Mutating an antibody Fv against bovine NFATC1

The target was nuclear factor of activated T-cells, cytoplasmic 1 (NFATC1), from Bos taurus.

Target sequence: PSLPALDWQLPSHSGPYELRIEVQPKSHHRAHYETEGSRGAVKASAGGHPSVQLHGYVESEPLTLQLFIGTADDRLLRPHAFYQVHRITGKTVSTASHEAVVCSTKVLEIPLLPENNMRATIDCAGILKLRNSDIELRKGETDIGRKNTRVRLVFRVHIPQPNGRTLSLQVASNPIECSQRSA

Starting Fv, numbered sequentially along each chain: VH: QVQLQESGPGLVKPSETLSLTCTVSGGSISSYYVHWVRQAPGKGLEWLGVIYYSGDTDYNTPFTSRLTISVDTSKNQFSLKLSSVTAADTAVYYCARGYRYDWSGYFDYWGQGTLVTVSS VL: EIVLTQSPDFQSVTPKEKVTITCRASQSIGSSIHWYQQKPDQSPKLLIKYASQSFSGIPSRFSGSGSGTDFTLTINSLEAEDAATYYCHQSSSLPYTFGQGTKLEIK

Folding the sequences together gives this model.
């Protein structure tokens, strides 16, 4: 219970540490419904895949990079109500990952390894569009999900400190348009 | 003390499914990942895939359509099924342990291996 | 897929000699390489992790070095029980791969 909620605002840098997206995703990725085939992993503009690096970390222990799908049109970053991350596997994926669920939000866990200079290639992440029947609107939200099609990839890392506390960093990608046809 | 032990039939007919179990004793299952590696007679080591404590898997490319790795956490048992086998699948099959916290970077404990022969 | 090429494939060596085995990766893998020893009819045994870190209980005559694409396992003052096949293994990206192996014999 010591980790920040996914809707808490966290900095991308603190002290010697900075979590940075080194290669941004393309501005468009057509998401899929659960009943459709996967549309593959999110790609970068110049080809390849996004990459994320934690700078300033000099310890020898691996860390876990978290990835979830967040809002793009709000000043406050929060988990997107209508899209969730989807784990991609197969011959084109070289990055290990596994899924977890945090308060109804799917989170993809990805290694940050000191031997790889704390840099991860995000070739294991797709975007799933939730069906309207699977969506719980927060109190006060309007049902505009069919028009709310822009997301950001949101990355977090939690760095154990010598004093037993945990330092948490977050960075969000450029917006991604996930234009799925209105049902 | 962590110990891994493979078990299963030593002879499997072509086109059938190879089925093996890896029983793990010692340690907490939530602390490690289990890999399957095989070695054809006289040949080198070939990584087949991994299962995470979450139940998620990753498979080596040639095996994605034929291989299923699963876990029964209540029994500390891992299973491997390889369908549609041929003589090329004859090998010693190993299960091996990687640590969750090292993201399975290396395999510190290996089972003794079990030879599976695919023959009519 | 990352290919690991070991050299030599086979070496006959005299006890007390220094033995060097190399492993070359087809693309950079940082230090995400590990070395195993396999004696006949036995399971592989971890010797070196992350290029240069000796695993617990491994004799000090075994050492590793390298980063990027070129890696070396060194056995200083070879002993008779070191006759075995040695494998390098990368964990930088899926699928994980092994080198083809290097067989050492005493003589």
């Amino acid at each position: 219970p010591s980790l920040p909620a996914l809707d808490w605002q966290l900095p991308s840098h603190s002290g010697p540490y900075e979590l940075r997206i080194e290669v941004q995703p393309k501005s468009h990725h057509r998401a899929h419904y659960e009943t459709e085939g996967s549309r593959g992993a999110v790609k970068a503009s110049a080809g390849g895949h996004p990459s994320v690096q934690l700078h300033g970390y000099v310890e020898s222990e691996p860390l876990t990079l978290q990835l979830f799908i967040g809002t793009a049109d709000d000043r406050l970053l929060r988990p997107h109500a209508f899209y969730q991350v989807h784990r991609i596997t197969g011959k084109t994926v070289s990055t290990a990952s596994h899924e977890a669920v945090v308060c109804s939000t799917k989170v993809l866990e990805i290694p940050l390894l000191p031997e790889n200079n704390m840099r991860a290639t995000i070739d294991c992440a797709g975007i799933l569009k939730l069906r309207n029947s699977d969506i719980e609107l927060r109190k006060g939200e309007t049902d505009i999900g069919r028009k709310n099609t822009r997301v950001r990839l949101v990355f977090r890392v939690h760095i154990p400190q010598p004093n037993g506390r945990t330092l948490s960093l977050q960075v969000a990608s450029n917006p991604i348009e996930c234009s799925q046809r209105s049902a | 003390q962590v110990q891994l032990q493979e078990s299963g039939p030593g002879l499997v007919k072509p086109s059938e499914t190879l089925s093996l179990t890896c029983t793990v004793s010692g340690g907490s299952i939530s602390s490690y990942y289990v890999h399957w590696v095989r070695q054809a007679p006289g040949k080198g080591l070939e990584w087949l895939g991994v299962i995470y404590y979450s139940g998620d898997t990753d498979y080596n490319t040639p095996f994605t359509s034929r291989l299923t790795i699963s876990v029964d956490t209540s029994k500390n048992q891992f299973s491997l099924k390889l369908s549609s086998v041929t003589a090329a699948d004859t090998a010693v099959y190993y299960c091996a342990r990687g640590y969750r916290y090292d993201w399975s970077g290396y395999f510190d404990y290996w089972g003794q291996g079990t030879l599976v022969t695919v023959s009519s | 897929e990352i290919v690991l090429t070991q050299s030599p494939d086979f070496q006959s060596v005299t006890p007390k000699e220094k033995v060097t085995i190399t492993c070359r990766a087809s693309q950079s893998i940082g230090s995400s390489i590990h070395w195993y020893q396999q004696k006949p009819d036995q399971s592989p045994k971890l010797l070196i992790k992350y290029a240069s870190q000796s695993f617990s209980g491994i004799p000090s005559r075994f050492s590793g070095s390298g980063s990027g694409t070129d890696f070396t396992l060194t056995i200083n003052s070879l002993e008779a029980e070191d006759a075995a096949t040695y494998y390098c293994h990368q964990s930088s990206s899926l699928p994980y791969t092994f080198g083809q192996g290097t067989k050492l014999e005493i003589k």

All complexes were modelled, and the binding outcomes drawn from them are predictions, not measurements.

The first candidate changed heavy-chain Ser31 to Arg in CDR-H1 and Asp56 to Ser in CDR-H2. Ser31 had no stable contact, while Asp56 lay against target Arg87 and His98 and hydrogen-bonded to the backbone of target Glu99. The model suggested that the pair left affinity far lower than before. No reliable complex emerged. Losing the aspartate's contacts was a plausible cause, though the mutations were not separated.

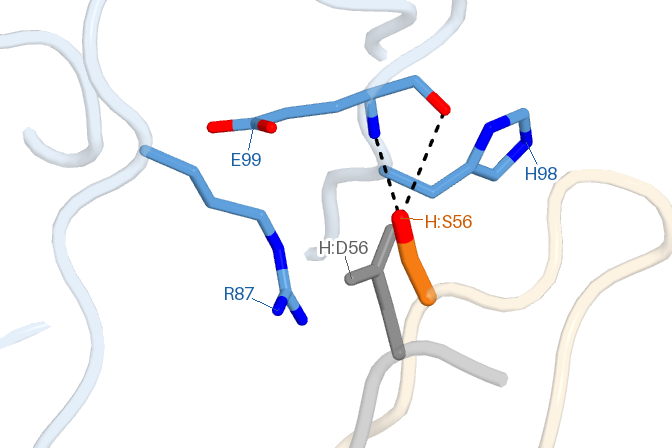
Heavy-chain Asp56 to Ser, with the old side chain gray, the new one orange, and target Arg87, His98 and Glu99 blue. The close-ups each come from a single predicted structure, whose polar contacts are dashed; the text counts only contacts that most of the models share.

The next candidate altered CDR-H3 with heavy-chain Tyr99 to Gly, Tyr101 to Ser and Ser104 to Arg. Only Tyr101 had reached the target, grazing its Pro62. Relative to the starting design, predicted affinity was raised, and this became the reference, the design on which further mutations were made. Ser101 brushed target Thr64, and the other two made no lasting contact, so direct contacts did not explain the gain.

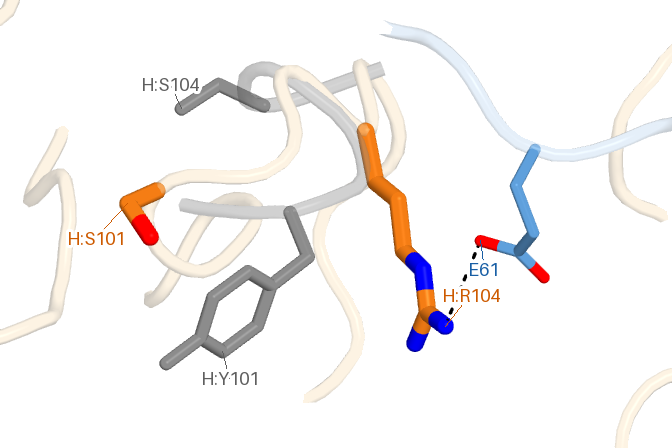
Heavy-chain Tyr101 to Ser and Ser104 to Arg near target Glu61, with the old binder laid onto the new pose.

Light-chain Ser32 to Asn in CDR-L1 was then paired with Ser92 to Tyr in CDR-L3. Ser32 had hydrogen-bonded to target Glu115, and Ser92 had grazed target Asn116. The change badly hurt predicted binding. The model could not place the binder with confidence, perhaps because the fit around Glu115 was disturbed.

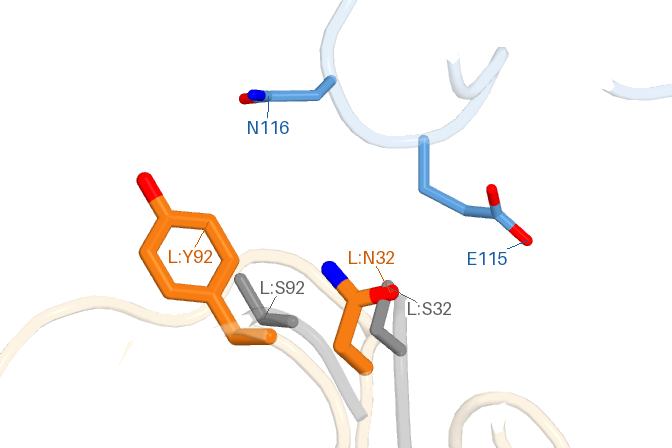
Light-chain Ser32 to Asn and Ser92 to Tyr, with target Glu115 and Asn116.

Light-chain Gln53 to Lys replaced a CDR-L2 residue that had no consistent contact. Should the binder carry it, affinity was expected to fall. The lysine hydrogen-bonded to target Ser60, but packing was lost between heavy-chain Ser54 and target His98, heavy-chain Thr61 and target Lys91, and light-chain Tyr50 and target Glu115. Heavy-chain Asp56 also came near the like charge of target Glu99. These costs apparently outweighed the new bond and added contacts with target Thr64.

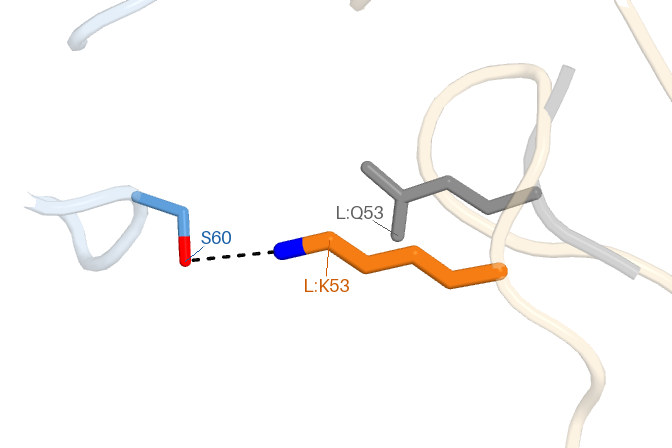
Light-chain Gln53 to Lys, with target Ser60.

Light-chain Ser32 to Asn was next made alone, replacing the hydroxyl that bonded to target Glu115. With it applied, predicted binding was greatly reduced. No dependable pose was found. Asparagine can also donate a hydrogen bond, but its larger amide seemingly did not suit these surroundings.

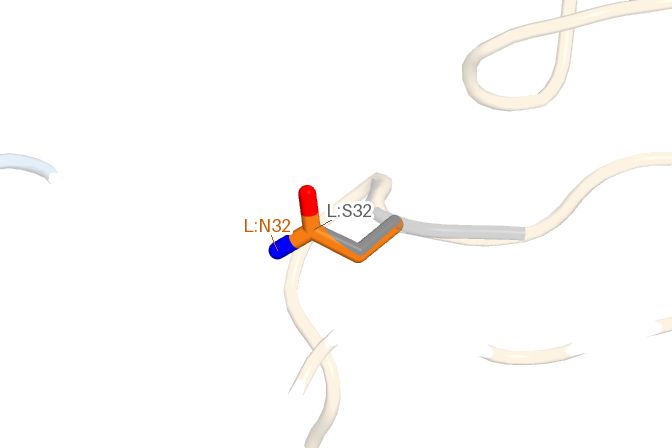
Light-chain Ser32 to Asn, with the old binder laid onto the new pose.

Another candidate combined heavy-chain Asp56 to Ser with the heavy-chain reversions Gly99 to Tyr and Arg104 to Ser. Of these, only Asp56 had steadily engaged the target, at its Arg87, His98 and Glu99. The model suggested that affinity ended far below that of the reference. The binding mode was unresolved, and the loss of Asp56 was again a suspect, although the reversions may have contributed.

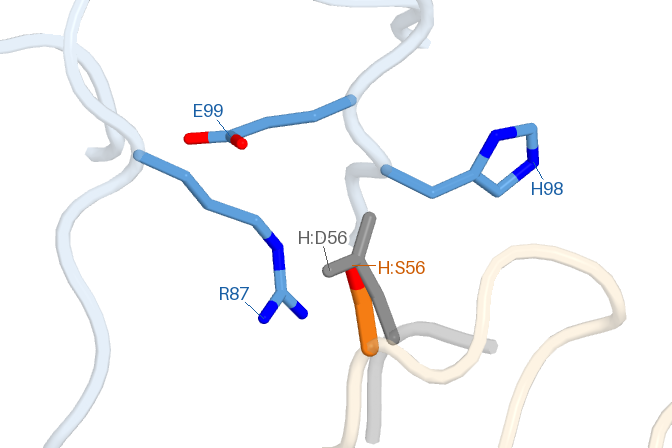
Heavy-chain Asp56 to Ser, with target Arg87, His98 and Glu99.

Heavy-chain Asp56 to Arg, on its own, reversed the charge beside target Arg87 and His98. Relative to the reference, computed affinity was sharply lowered. No credible complex formed. A long cation would probably be repelled by Arg87, whereas a short carboxylate complements it and can accept a backbone hydrogen bond.

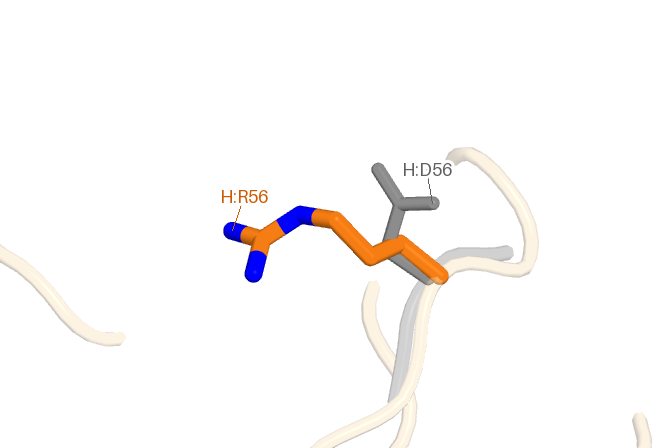
Heavy-chain Asp56 to Arg, with the old binder laid onto the new pose.

Light-chain Ser32 to Asn returned alongside Ser91 to Tyr in CDR-L3. Ser32 had bonded to target Glu115, while Ser91 had no regular partner. The change helped predicted binding, and both mutations entered the reference. Asn32 kept the hydrogen bond and also rested against Glu115, which light-chain Tyr50 no longer did. Heavy-chain Arg104 now met target Pro62 and bonded to the backbone of target Ser60. Since Asn32 alone had fared so poorly, Tyr91 evidently made the difference. It had no steady target contact and may have acted by positioning neighbouring loops.

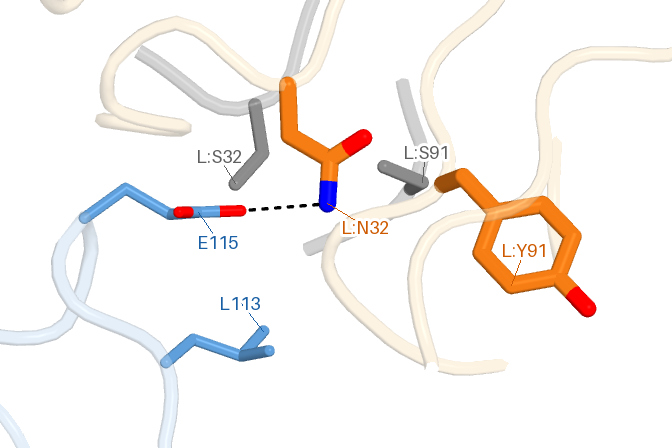
Light-chain Ser32 to Asn and Ser91 to Tyr, with target Leu113 and Glu115.

The following candidate carried heavy-chain Asp56 to Tyr with light-chain Leu94 to Ile and Tyr96 to Met, both in CDR-L3. Asp56 had contacted target Arg87, His98 and Glu99. Leu94 had lain against target Ser94 and Ala96, sharing a backbone hydrogen bond with the former, and Tyr96 had skimmed the latter. Were the binder to carry all three, its affinity was predicted to fall steeply. The model settled on no trustworthy pose. This matched the other Asp56 replacements, but the light-chain mutations could have shared the blame.

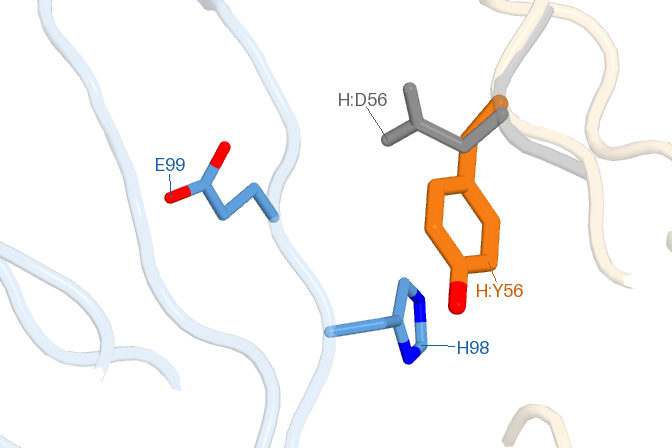
Heavy-chain Asp56 to Tyr near target His98 and Glu99, with the old binder laid onto the new pose.

Light-chain Gln53 to Lys was tried on the updated reference, where the glutamine still lacked a stable contact. With it applied, binding was predicted to be roughly maintained. The lysine found no partner either. Gains elsewhere, including a salt bridge from heavy-chain Arg100 to target Glu61, seemed to offset the loss of the hydrogen bond from heavy-chain Tyr33 to target His98 and some packing by heavy-chain Trp103.

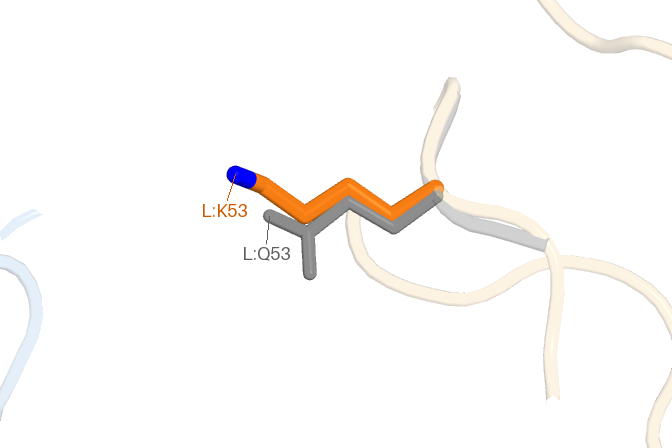
Light-chain Gln53 to Lys, with the old binder laid onto the new pose.

Light-chain Gln53 to Lys was then joined by light-chain Tyr96 to Trp, enlarging a ring that had only brushed target Ala96. The model suggested that the two left affinity much lower. The complex was too uncertain to interpret, though the bulkier indole may have fitted poorly in this setting.

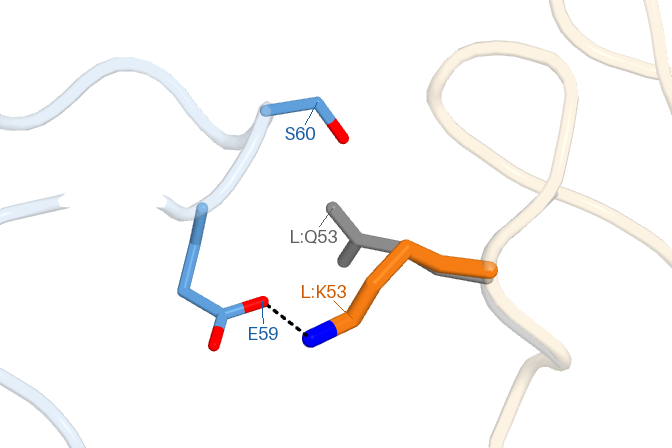
Light-chain Gln53 to Lys near target Glu59 and Ser60, with the old binder laid onto the new pose.

A further candidate paired light-chain Gln53 to Lys with heavy-chain Gly105 to Ala in CDR-H3. Neither old residue had a persistent contact. Against the reference, modelled affinity was lowered. Ala105 did not engage the target, Lys53 bonded to target Ser60, and heavy-chain Arg104 traded its Ser60 bond for a salt bridge with target Glu61. Light-chain Asn32 lost its bond to target Glu115. The exchange appeared unfavorable overall.

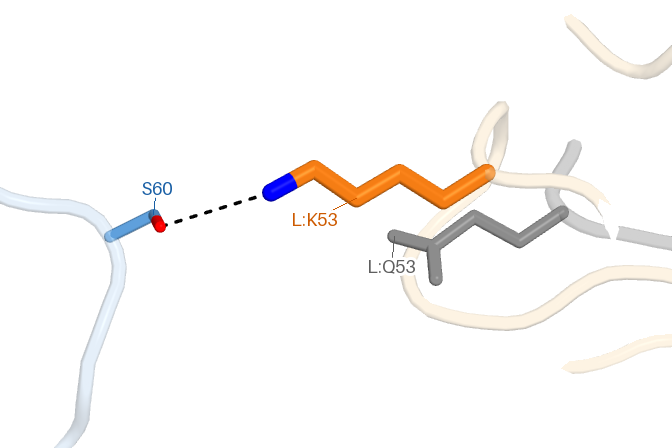
Light-chain Gln53 to Lys, with target Ser60.

Heavy-chain Gly105 to Ala, light-chain Gln53 to Lys and light-chain Tyr96 to Trp were next made together. Among the old residues, only Tyr96 had touched the target, lightly, at its Ala96. The combination helped predicted binding, and all three were carried into the reference. Trp96 now packed against Ala96, while Ala105 and Lys53 had no steady contacts. Heavy-chain Arg104 settled against target Glu115, light-chain Tyr91 reached target Leu113, and light-chain Asn32 moved its bond from Glu115 to target Asn116. Both pairs tested earlier had lost ground, so the mutations seemed interdependent, with Ala105 perhaps shaping CDR-H3 to accommodate the indole.

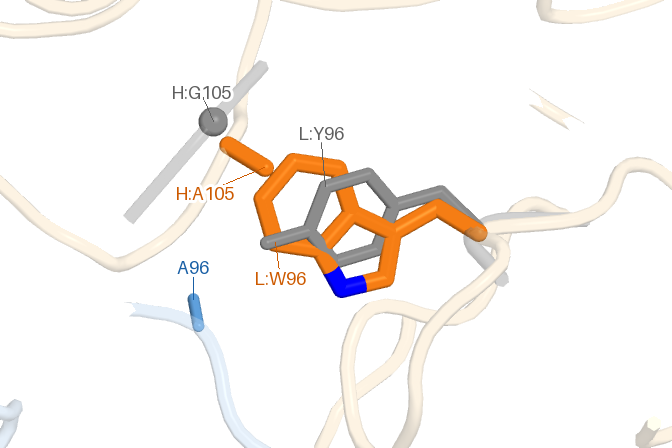
Light-chain Tyr96 to Trp and heavy-chain Gly105 to Ala, with target Ala96.

Heavy-chain Arg104 to Gln came with light-chain Ser31 to Asn in CDR-L1 and light-chain Leu94 to His. Arg104 had contacted target Ser60 and Pro62 and formed a salt bridge with target Glu115, which Ser31 grazed. Leu94 had rested on target Ser94 and Ala96. Should the binder carry this set, affinity was expected to drop sharply. No convincing pose remained. Removing the positive charge or putting a polar ring in place of leucine could each have been responsible.

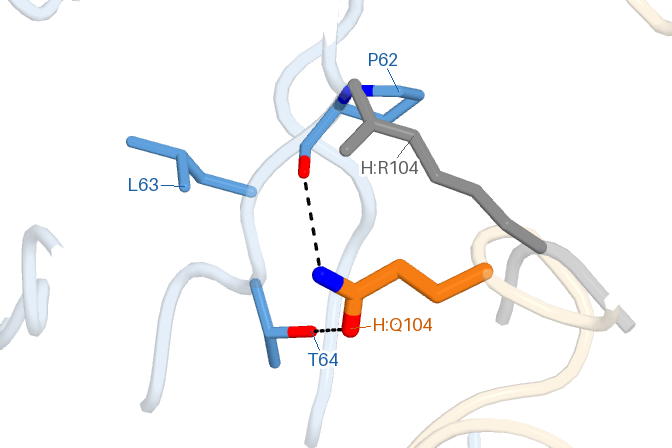
Heavy-chain Arg104 to Gln near target Pro62, Leu63 and Thr64, with the old binder laid onto the new pose.

Heavy-chain Tyr53 to Gln in CDR-H2 was combined with light-chain Tyr50 to His in CDR-L2. Tyr53 had leaned on target His98 and hydrogen-bonded to target Glu109, while Tyr50 had only skimmed target Glu115. With both applied, predicted binding was reduced. His50 kept that marginal contact, but Gln53 made no steady one, and heavy-chain Ser54 also lost its packing on His98. Losing the Tyr53 ring and hydroxyl was the likelier cause.

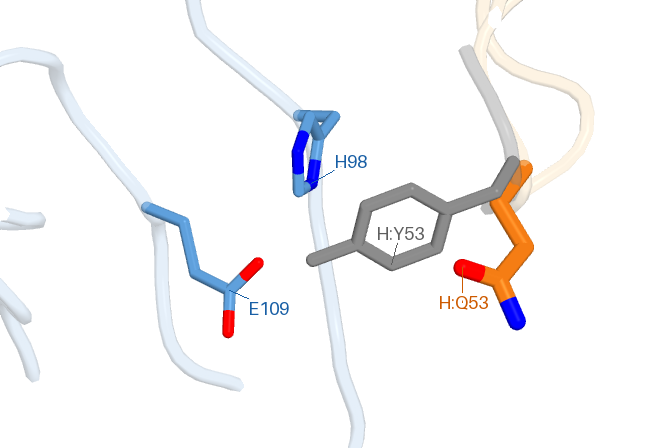
Heavy-chain Tyr53 to Gln, with target His98 and Glu109.

The best design overall carried heavy-chain Gly99, Ser101, Arg104 and Ala105 with light-chain Asn32, Lys53, Tyr91 and Trp96. It was predicted to bind far better than the start, through a confidently modelled interface.

Final sequence: VH: QVQLQESGPGLVKPSETLSLTCTVSGGSISSYYVHWVRQAPGKGLEWLGVIYYSGDTDYNTPFTSRLTISVDTSKNQFSLKLSSVTAADTAVYYCARGGRSDWRAYFDYWGQGTLVTVSS VL: EIVLTQSPDFQSVTPKEKVTITCRASQSIGSNIHWYQQKPDQSPKLLIKYASKSFSGIPSRFSGSGSGTDFTLTINSLEAEDAATYYCHQYSSLPWTFGQGTKLEIK

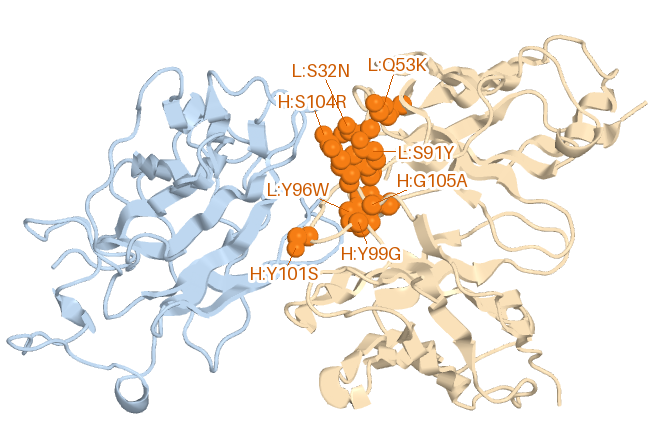
The final complex, with the target pale blue, the binder pale orange and side chains that differ from the start as orange spheres.

The predictions favored aromatic rings around target His98, supplied by heavy-chain Tyr33, Tyr52, Tyr53 and Trp103. The tryptophan also bonded to target Thr64 and covered target Ala96 to His98 and Glu109 to Pro111. Target Arg87 was matched by acidic heavy-chain Asp56 and Asp58. Of these binder residues, only Tyr53 and Asp56 were mutated, so the case for the others rested on modelled contacts. Target Glu115 suited a cation at heavy-chain position 104 and a hydrogen-bonding tyrosine at light-chain position 91, while target Ala96 suited hydrophobic light-chain Leu94 and Trp96.

The predictions disfavored every replacement of heavy-chain Asp56, as well as the combinations that removed heavy-chain Tyr53, heavy-chain Arg104 or light-chain Leu94. They also argued against transferring mutations singly: light-chain Asn32 was favored only with Tyr91, and light-chain Trp96 and Lys53 only together with heavy-chain Ala105.